# A nanobody against an Acidobacteriaceae four helix bundle protein

The starting design is a nanobody (VHH) that sits against the helices of its target, a four helix bundle protein from Acidobacteriaceae, using all three CDR loops and part of its framework. No experimental data stand behind the structures or binding outcomes here; both are predictions.

Target sequence: MTRASFRESIAWQRAMELSQVVYQLTRSFPKEELFGLSSQLRRSAVSVASNIAGGQGRITTGEFLQFLGIARGSALEVETQLEVALREGYGPPDMILRAEALAEEVVRILNASIATTRERRKRQRSASAT

Starting nanobody: QVQLQESGGGLVQPGGSLRLSCAASGRIQNIFASSWFRQAPGKEREFVAVARLSRGGTFYADSVQGRFTVSRDDAKNTVYLQMNSLKPEDTAVYYCAILLDELTLDDNDYWGQGTQVTVSS

Backbone model:
Amino acid sequence: MTRASFRESIAWQRAMELSQVVYQLTRSFPKEELFGLSSQLRRSAVSVASNIAGGQGRITTGEFLQFLGIARGSALEVETQLEVALREGYGPPDMILRAEALAEEVVRILNASIATTRERRKRQRSASAT
Amino acid sequence: QVQLQESGGGLVQPGGSLRLSCAASGRIQNIFASSWFRQAPGKEREFVAVARLSRGGTFYADSVQGRFTVSRDDAKNTVYLQMNSLKPEDTAVYYCAILLDELTLDDNDYWGQGTQVTVSS
């Protein structure tokens, strides 16, 4: 594997941007949500970047795929929680829309990374069987 | 690099209808959301409606739900706001906004100059 720092990963960089936007957005949420939706959103957003970085530290392709899958799941949780915020009227709607667009981009990047990694694993299995 | 031109505002009686248009020109790639906001005198700008390209679809502020319809014509890079059953409290400057799917730390929000809607006898 060509060694690239997880900090050079486009997926990680976009996930870090998502976290920043989520923290800015959730500062405007009602105090009643501090341990509710605000906490959940922040945790899910941070989990995306954390699992991308953690996956880069794994030894096997299967372990890497598992972490990318967890990161993708967390990004989809962010999308859902942002929709809840929009429907509840929490935070500025234009900032929610920016966060949604960024979360969807992260999901697209992760889908592409998973597809590429699965193809590599498939070729490795075929090469071993021959 | 994106320019927005609103049209369709004007004076209308209560119960009347107007259709606002927002045409986008310039370097347009992958519009994520096309939105309408409004600002009444002495009030902060408030969200009205959004048409999202992918998962979210359309969404409306409670105050306009059932009376306003947002739609997009992607071939013309134009978003519309059909406003029915207009009330005096709908009087405001209406702003079109576009959010591009190329998100960075720089702003990808583009705003029009606004069009006045006045609902009065």

Numbering is sequential along each chain, with no antibody scheme. The binder's F32, V50 and L99 gather around a nonpolar patch formed by target L97 and A101. Around that patch, binder R52 and R55 meet target glutamates, while aspartates in CDR3 meet target arginines. Each variant below is compared with the parent sequence, meaning the best design up to that point.

## CDR2 beside target E79 and E104

In the computational screen, R to N at position 55 is predicted to weaken binding greatly. The binder's R55 forms a salt bridge with target E79 and rests against target E104. Asparagine is shorter and neutral, and the variant has no reliably placed complex. Lost reach and charge may contribute, though that is an inference.

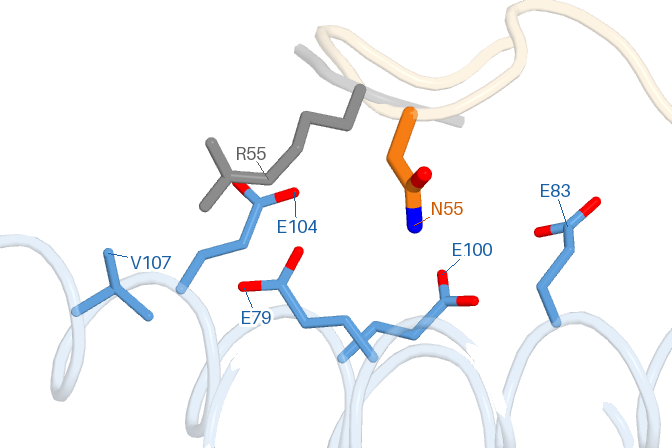
R to N at position 55, with the old side chain in gray, the new one in orange, and target E79, E83, E100, E104 and V107 in blue. Throughout, dashed lines are the polar contacts of just the one model drawn; only those that persist from model to model count as bonds in the text.

The binder is next modified through S to Y at position 54, and its predicted affinity holds about steady. Serine hydrogen bonds to target E104. Tyrosine instead lies against target E104 and R108 and hydrogen bonds to R108, while binder R55 loses its packing on E104. The gains and losses plausibly cancel, and the parent keeps serine.

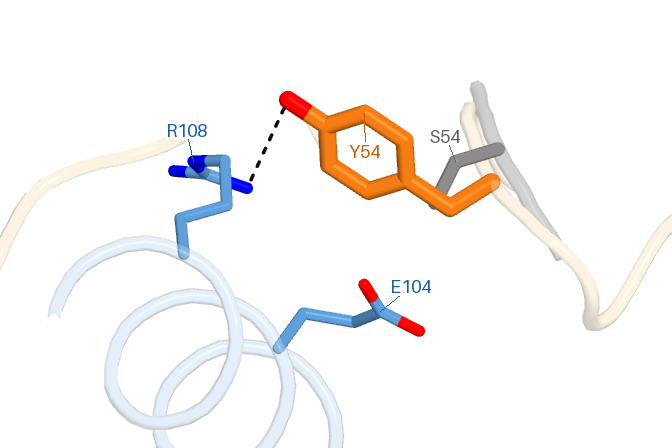
S to Y at position 54, shown with target E104 and R108.

The same site is changed by S to N at position 54, and what follows is a large predicted loss of binding. No dependable pose remains to show what replaces serine's bond to target E104. Size alone is an unlikely explanation, since the bigger tyrosine is tolerated.

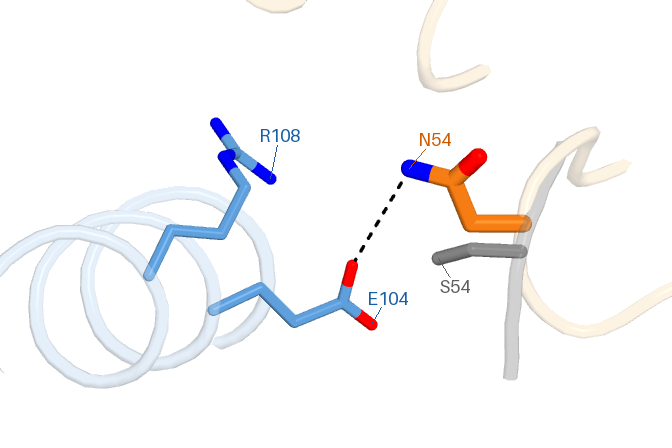
S to N at position 54, beside target E104 and R108.

## CDR3 and CDR1 over target A101

So, D to Y at position 101 versus the parent sequence: the variant is predicted to bind tighter. The aspartate forms a salt bridge with target R108. Tyrosine gives that up, packs against target A101 and E104, and hydrogen bonds to E104. Binder F32 also gains contact with target L97.

A likely reading is that covering nonpolar surface while making a polar bond is worth more here than the ion pair. Alanine's small side chain leaves room for a ring to lie close to the helix. This variant becomes the parent sequence.

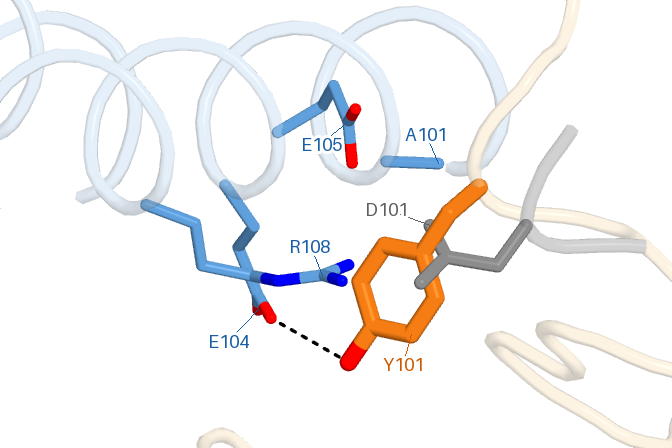
D to Y at position 101, with target A101, E104, E105 and R108.

In the screen, F to L at position 32 is predicted to weaken binding sharply. The parent's CDR1 phenylalanine spans target L97, E100, A101 and E104, whereas the leucine variant cannot be placed with confidence. Leucine is still hydrophobic, so the ring's breadth and flat shape probably matter.

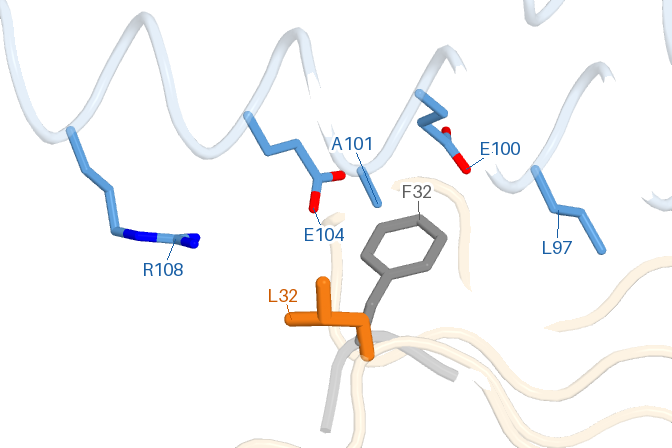
F to L at position 32, among target L97, E100, A101, E104 and R108.

## Along CDR2 and the CDR3 flank

With R to H at position 55, the binder's computed affinity stays about level. In this parent, arginine's only steady contact is the salt bridge to target E79, and histidine makes no lasting contact at all. The bridge therefore looks dispensable, and its loss alone is a poor explanation for the asparagine result. Bear in mind that asparagine is tested without binder Y101, so the backgrounds differ. R55 stays.

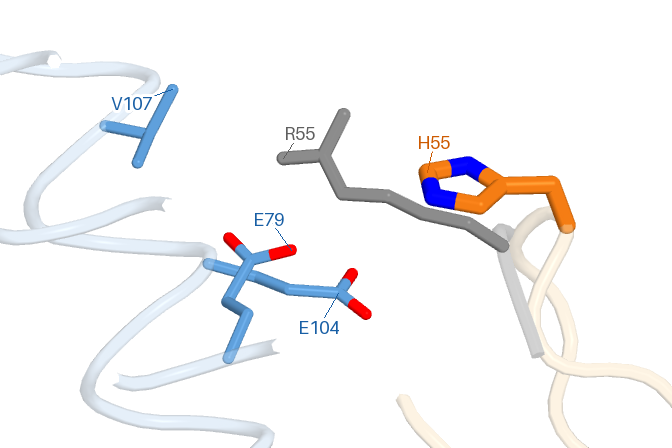
R to H at position 55, with target E79, E104 and V107.

Change the binder by V to K at position 50, and the predicted result is severe impairment. Valine sits against target L97; with lysine, no trustworthy pose emerges. A long, charged side chain probably fits poorly against leucine, where it would have to shed water with little compensation.

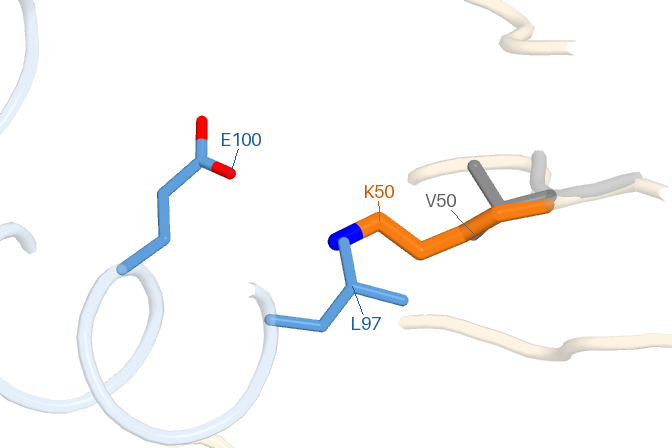
V to K at position 50, with the variant laid onto the parent's pose near target L97 and E100.

How does L to M at position 105 compare with the parent sequence? They are predicted to bind about equally. This CDR3 leucine has no consistent target contact, and methionine only grazes target Q24 and R98. Such light contact seems to add little, and the replacement is not kept.

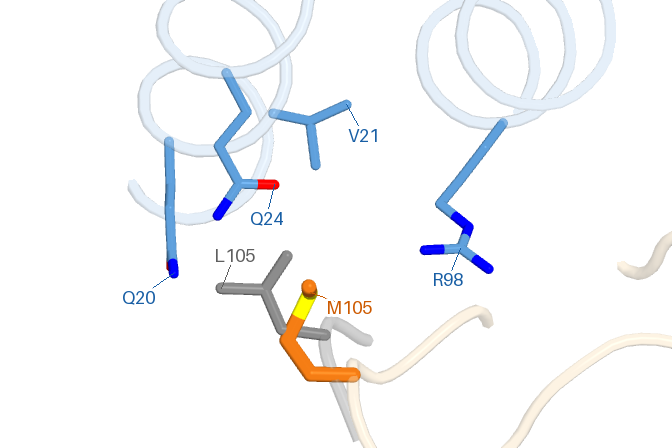
L to M at position 105, shown with target Q20, V21, Q24 and R98.

## CDR2 facing target E83, L86 and E100

The screen predicts that R to A at position 52 weakens binding drastically. Arginine forms salt bridges with target E83 and E100 and also leans on target L97, making use of both its charged tip and its long stem. Alanine offers neither, and the variant has no well-defined placement.

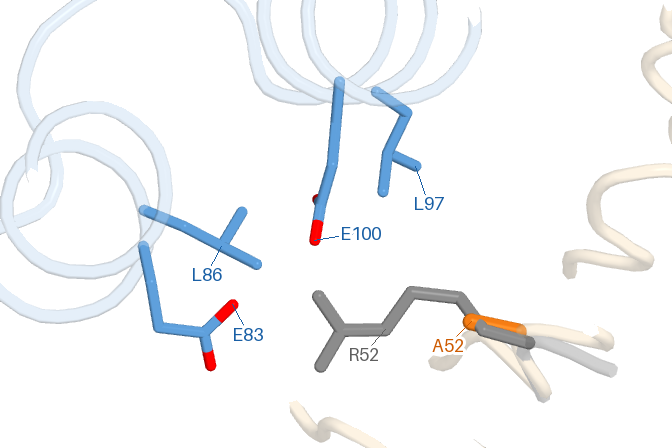
R to A at position 52, overlaid on the parent's pose with target E83, L86, L97 and E100.

The next replacement is F to M at position 59, and modelled affinity falls steeply. Methionine packs against target L86 and R87, just as phenylalanine does, and binder L105 even gains contact with target V21. The contacts do not explain this loss, although a rigid ring may fit that surface better than a flexible chain.

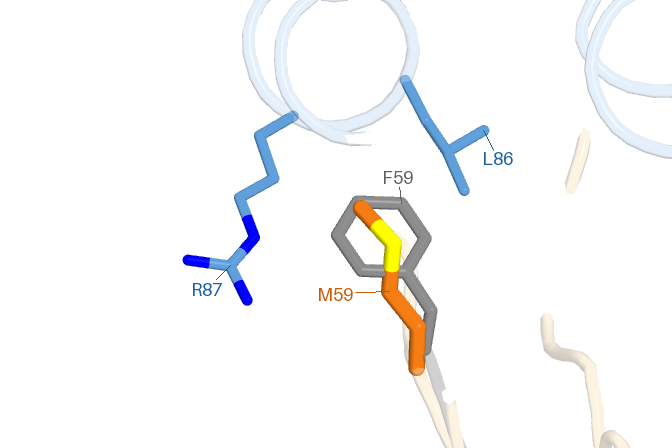
F to M at position 59, beside target L86 and R87.

The binder is changed by R to H at position 52, and a major drop in predicted binding follows. The pose becomes uncertain. Histidine is shorter than arginine and mostly uncharged at neutral pH, so it probably cannot reproduce the bridging of target E83 and E100.

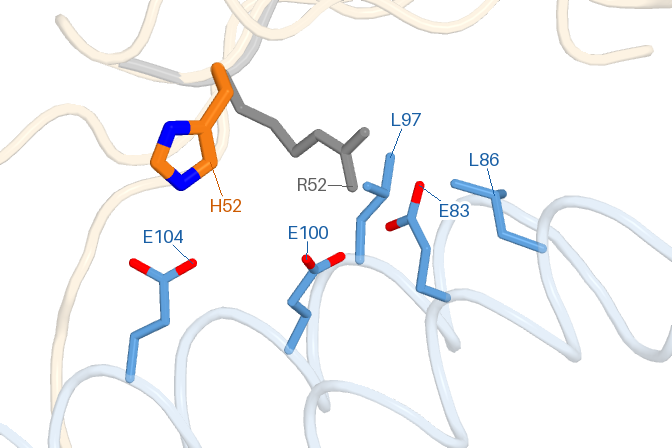
R to H at position 52, superimposed on the parent's pose with target E83, L86, L97, E100 and E104.

So, R to F at position 52 against the parent sequence: the variant is expected to bind far more weakly. A ring could in principle replace arginine's packing on target L97, but it cannot pair with the glutamates, and again no convincing pose appears. Together, the replacements here suggest a need for positive charge on a long side chain.

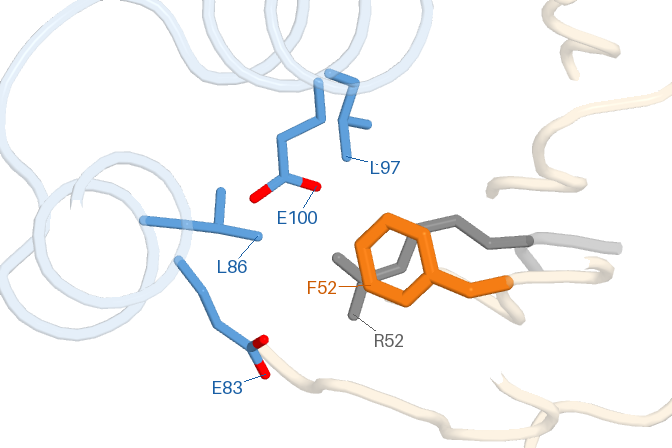
R to F at position 52, with target E83, L86, L97 and E100.

## CDR1 against the helix from target L97 to E104

Computationally, F to R at position 32 weakens binding by a wide margin. Phenylalanine's contacts with target L97, E100, A101 and E104 give way to an unresolved binding mode. Arginine could complement the glutamates, but that apparently does not make up for removing a ring from the leucine and alanine.

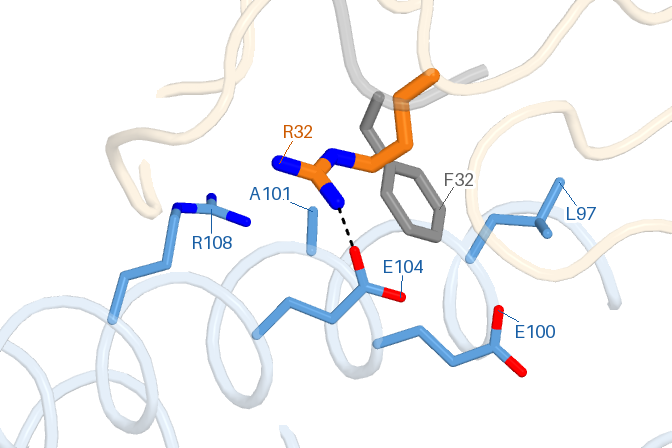
F to R at position 32, among target L97, E100, A101, E104 and R108.

When the binder is modified through F to Q at position 32, its predicted affinity falls a long way. Glutamine puts a flexible, polar group where the ring covers target L97 and A101, and the complex cannot be modelled reliably. With aliphatic, charged and polar replacements all faring badly, this site seems to favor an aromatic face.

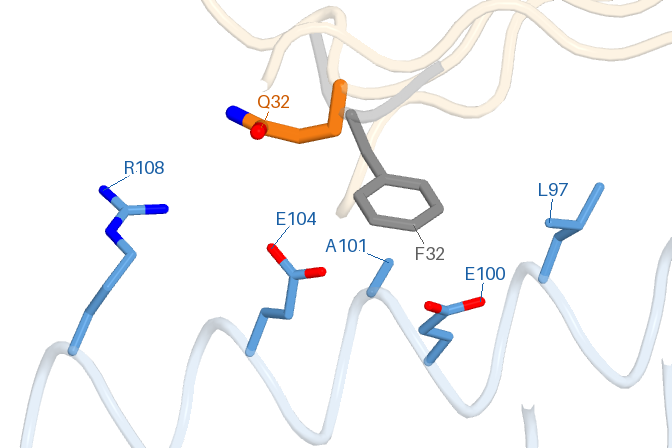
F to Q at position 32, laid onto the parent's pose with target L97, E100, A101, E104 and R108.

## The loops along target D94, R98 and E104

The binder is changed by D to W at position 109, and what follows is stronger predicted binding. In the starting design this aspartate pairs with target R98 but sits near the like-charged target D94; in the current parent it has no stable contact. Tryptophan packs against target D94 and L97 and hydrogen bonds to the D94 backbone.

Elsewhere in CDR3, binder L103 gains packing and a backbone hydrogen bond with target R14, and binder D106 gains a backbone hydrogen bond with target R98. The indole offers both a broad surface and a hydrogen bond donor, and may help seat the whole loop. This variant, carrying Y101 and W109, becomes the parent sequence.

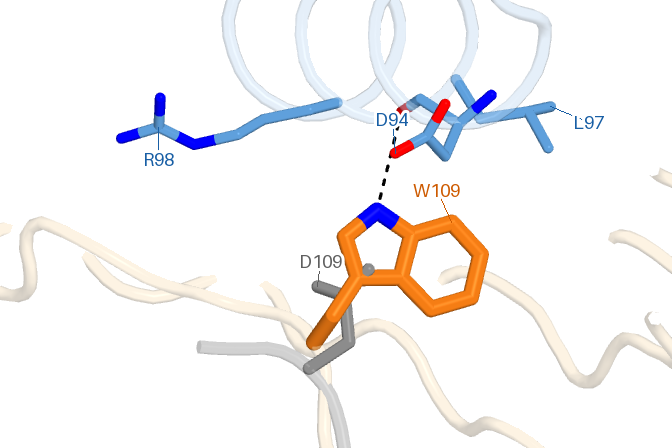
D to W at position 109, with target D94, L97 and R98.

Set S to G at position 54 against that parent, and the two are predicted to bind about the same. Serine's hydrogen bond to target E104 is lost, and glycine only brushes that residue. However, binder R55 gains a backbone hydrogen bond with E104, and binder L105 meets target E17, which may compensate. S54 is retained.

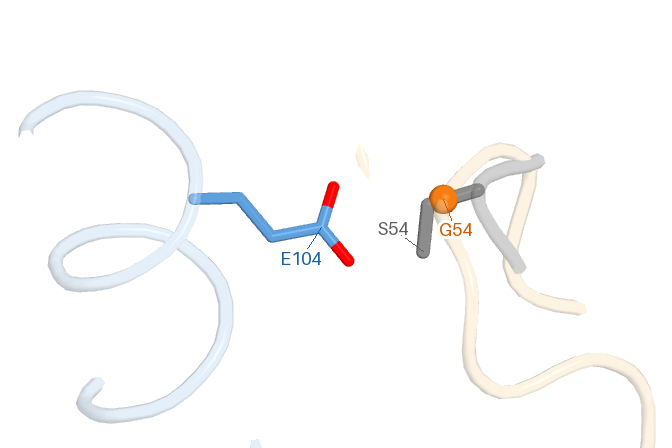
S to G at position 54, beside target E104.

In the screen, D to G at position 106 is predicted to leave binding essentially unchanged. The backbone hydrogen bond with target R98 dwindles to a glancing contact, suggesting that neither this bond nor the acidic side chain contributes much overall. The parent keeps D106.

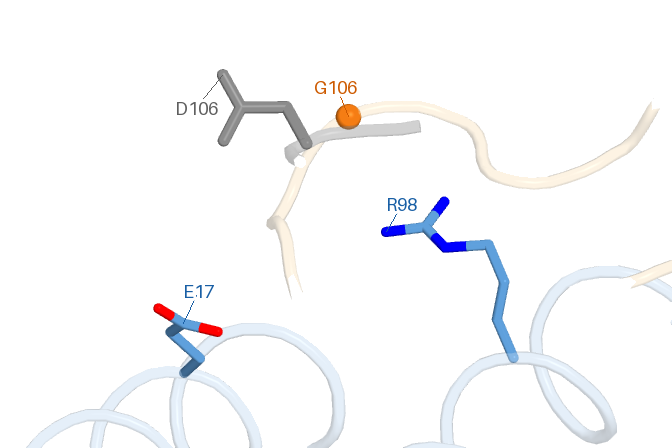
D to G at position 106, shown with target E17 and R98.

## The whole interface

The best design combines D to Y at position 101 with D to W at position 109. It has a confidently modelled interface and is predicted to bind far better than the starting design.

Final nanobody: QVQLQESGGGLVQPGGSLRLSCAASGRIQNIFASSWFRQAPGKEREFVAVARLSRGGTFYADSVQGRFTVSRDDAKNTVYLQMNSLKPEDTAVYYCAILLYELTLDDNWYWGQGTQVTVSS

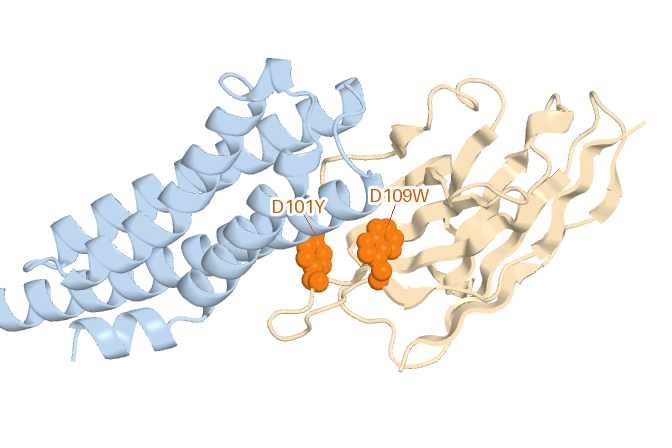
The final complex, with the target in pale blue, the binder in pale orange and the side chains that differ from the start as orange spheres.

The predictions favor a binder that covers target L97 and A101 with nonpolar surface. That means a ring at binder position 32, a compact hydrophobic residue at 50, and aromatics that also donate hydrogen bonds at 101 and 109. They also favor arginine at 52 to reach target E83 and E100, and phenylalanine at 59 against target L86 and R87. Framework F37 and F47 contact target D94 and P93, respectively, but their importance is untested.

Binder positions 105 and 106 accept the replacements tried, without predicted gain. Positions 54 and 55 allow some changes, although asparagine fares badly at both. Above all, the predictions argue against placing lysine at 50, giving up the rings at 32 or 59, or removing the long, positively charged side chain at 52.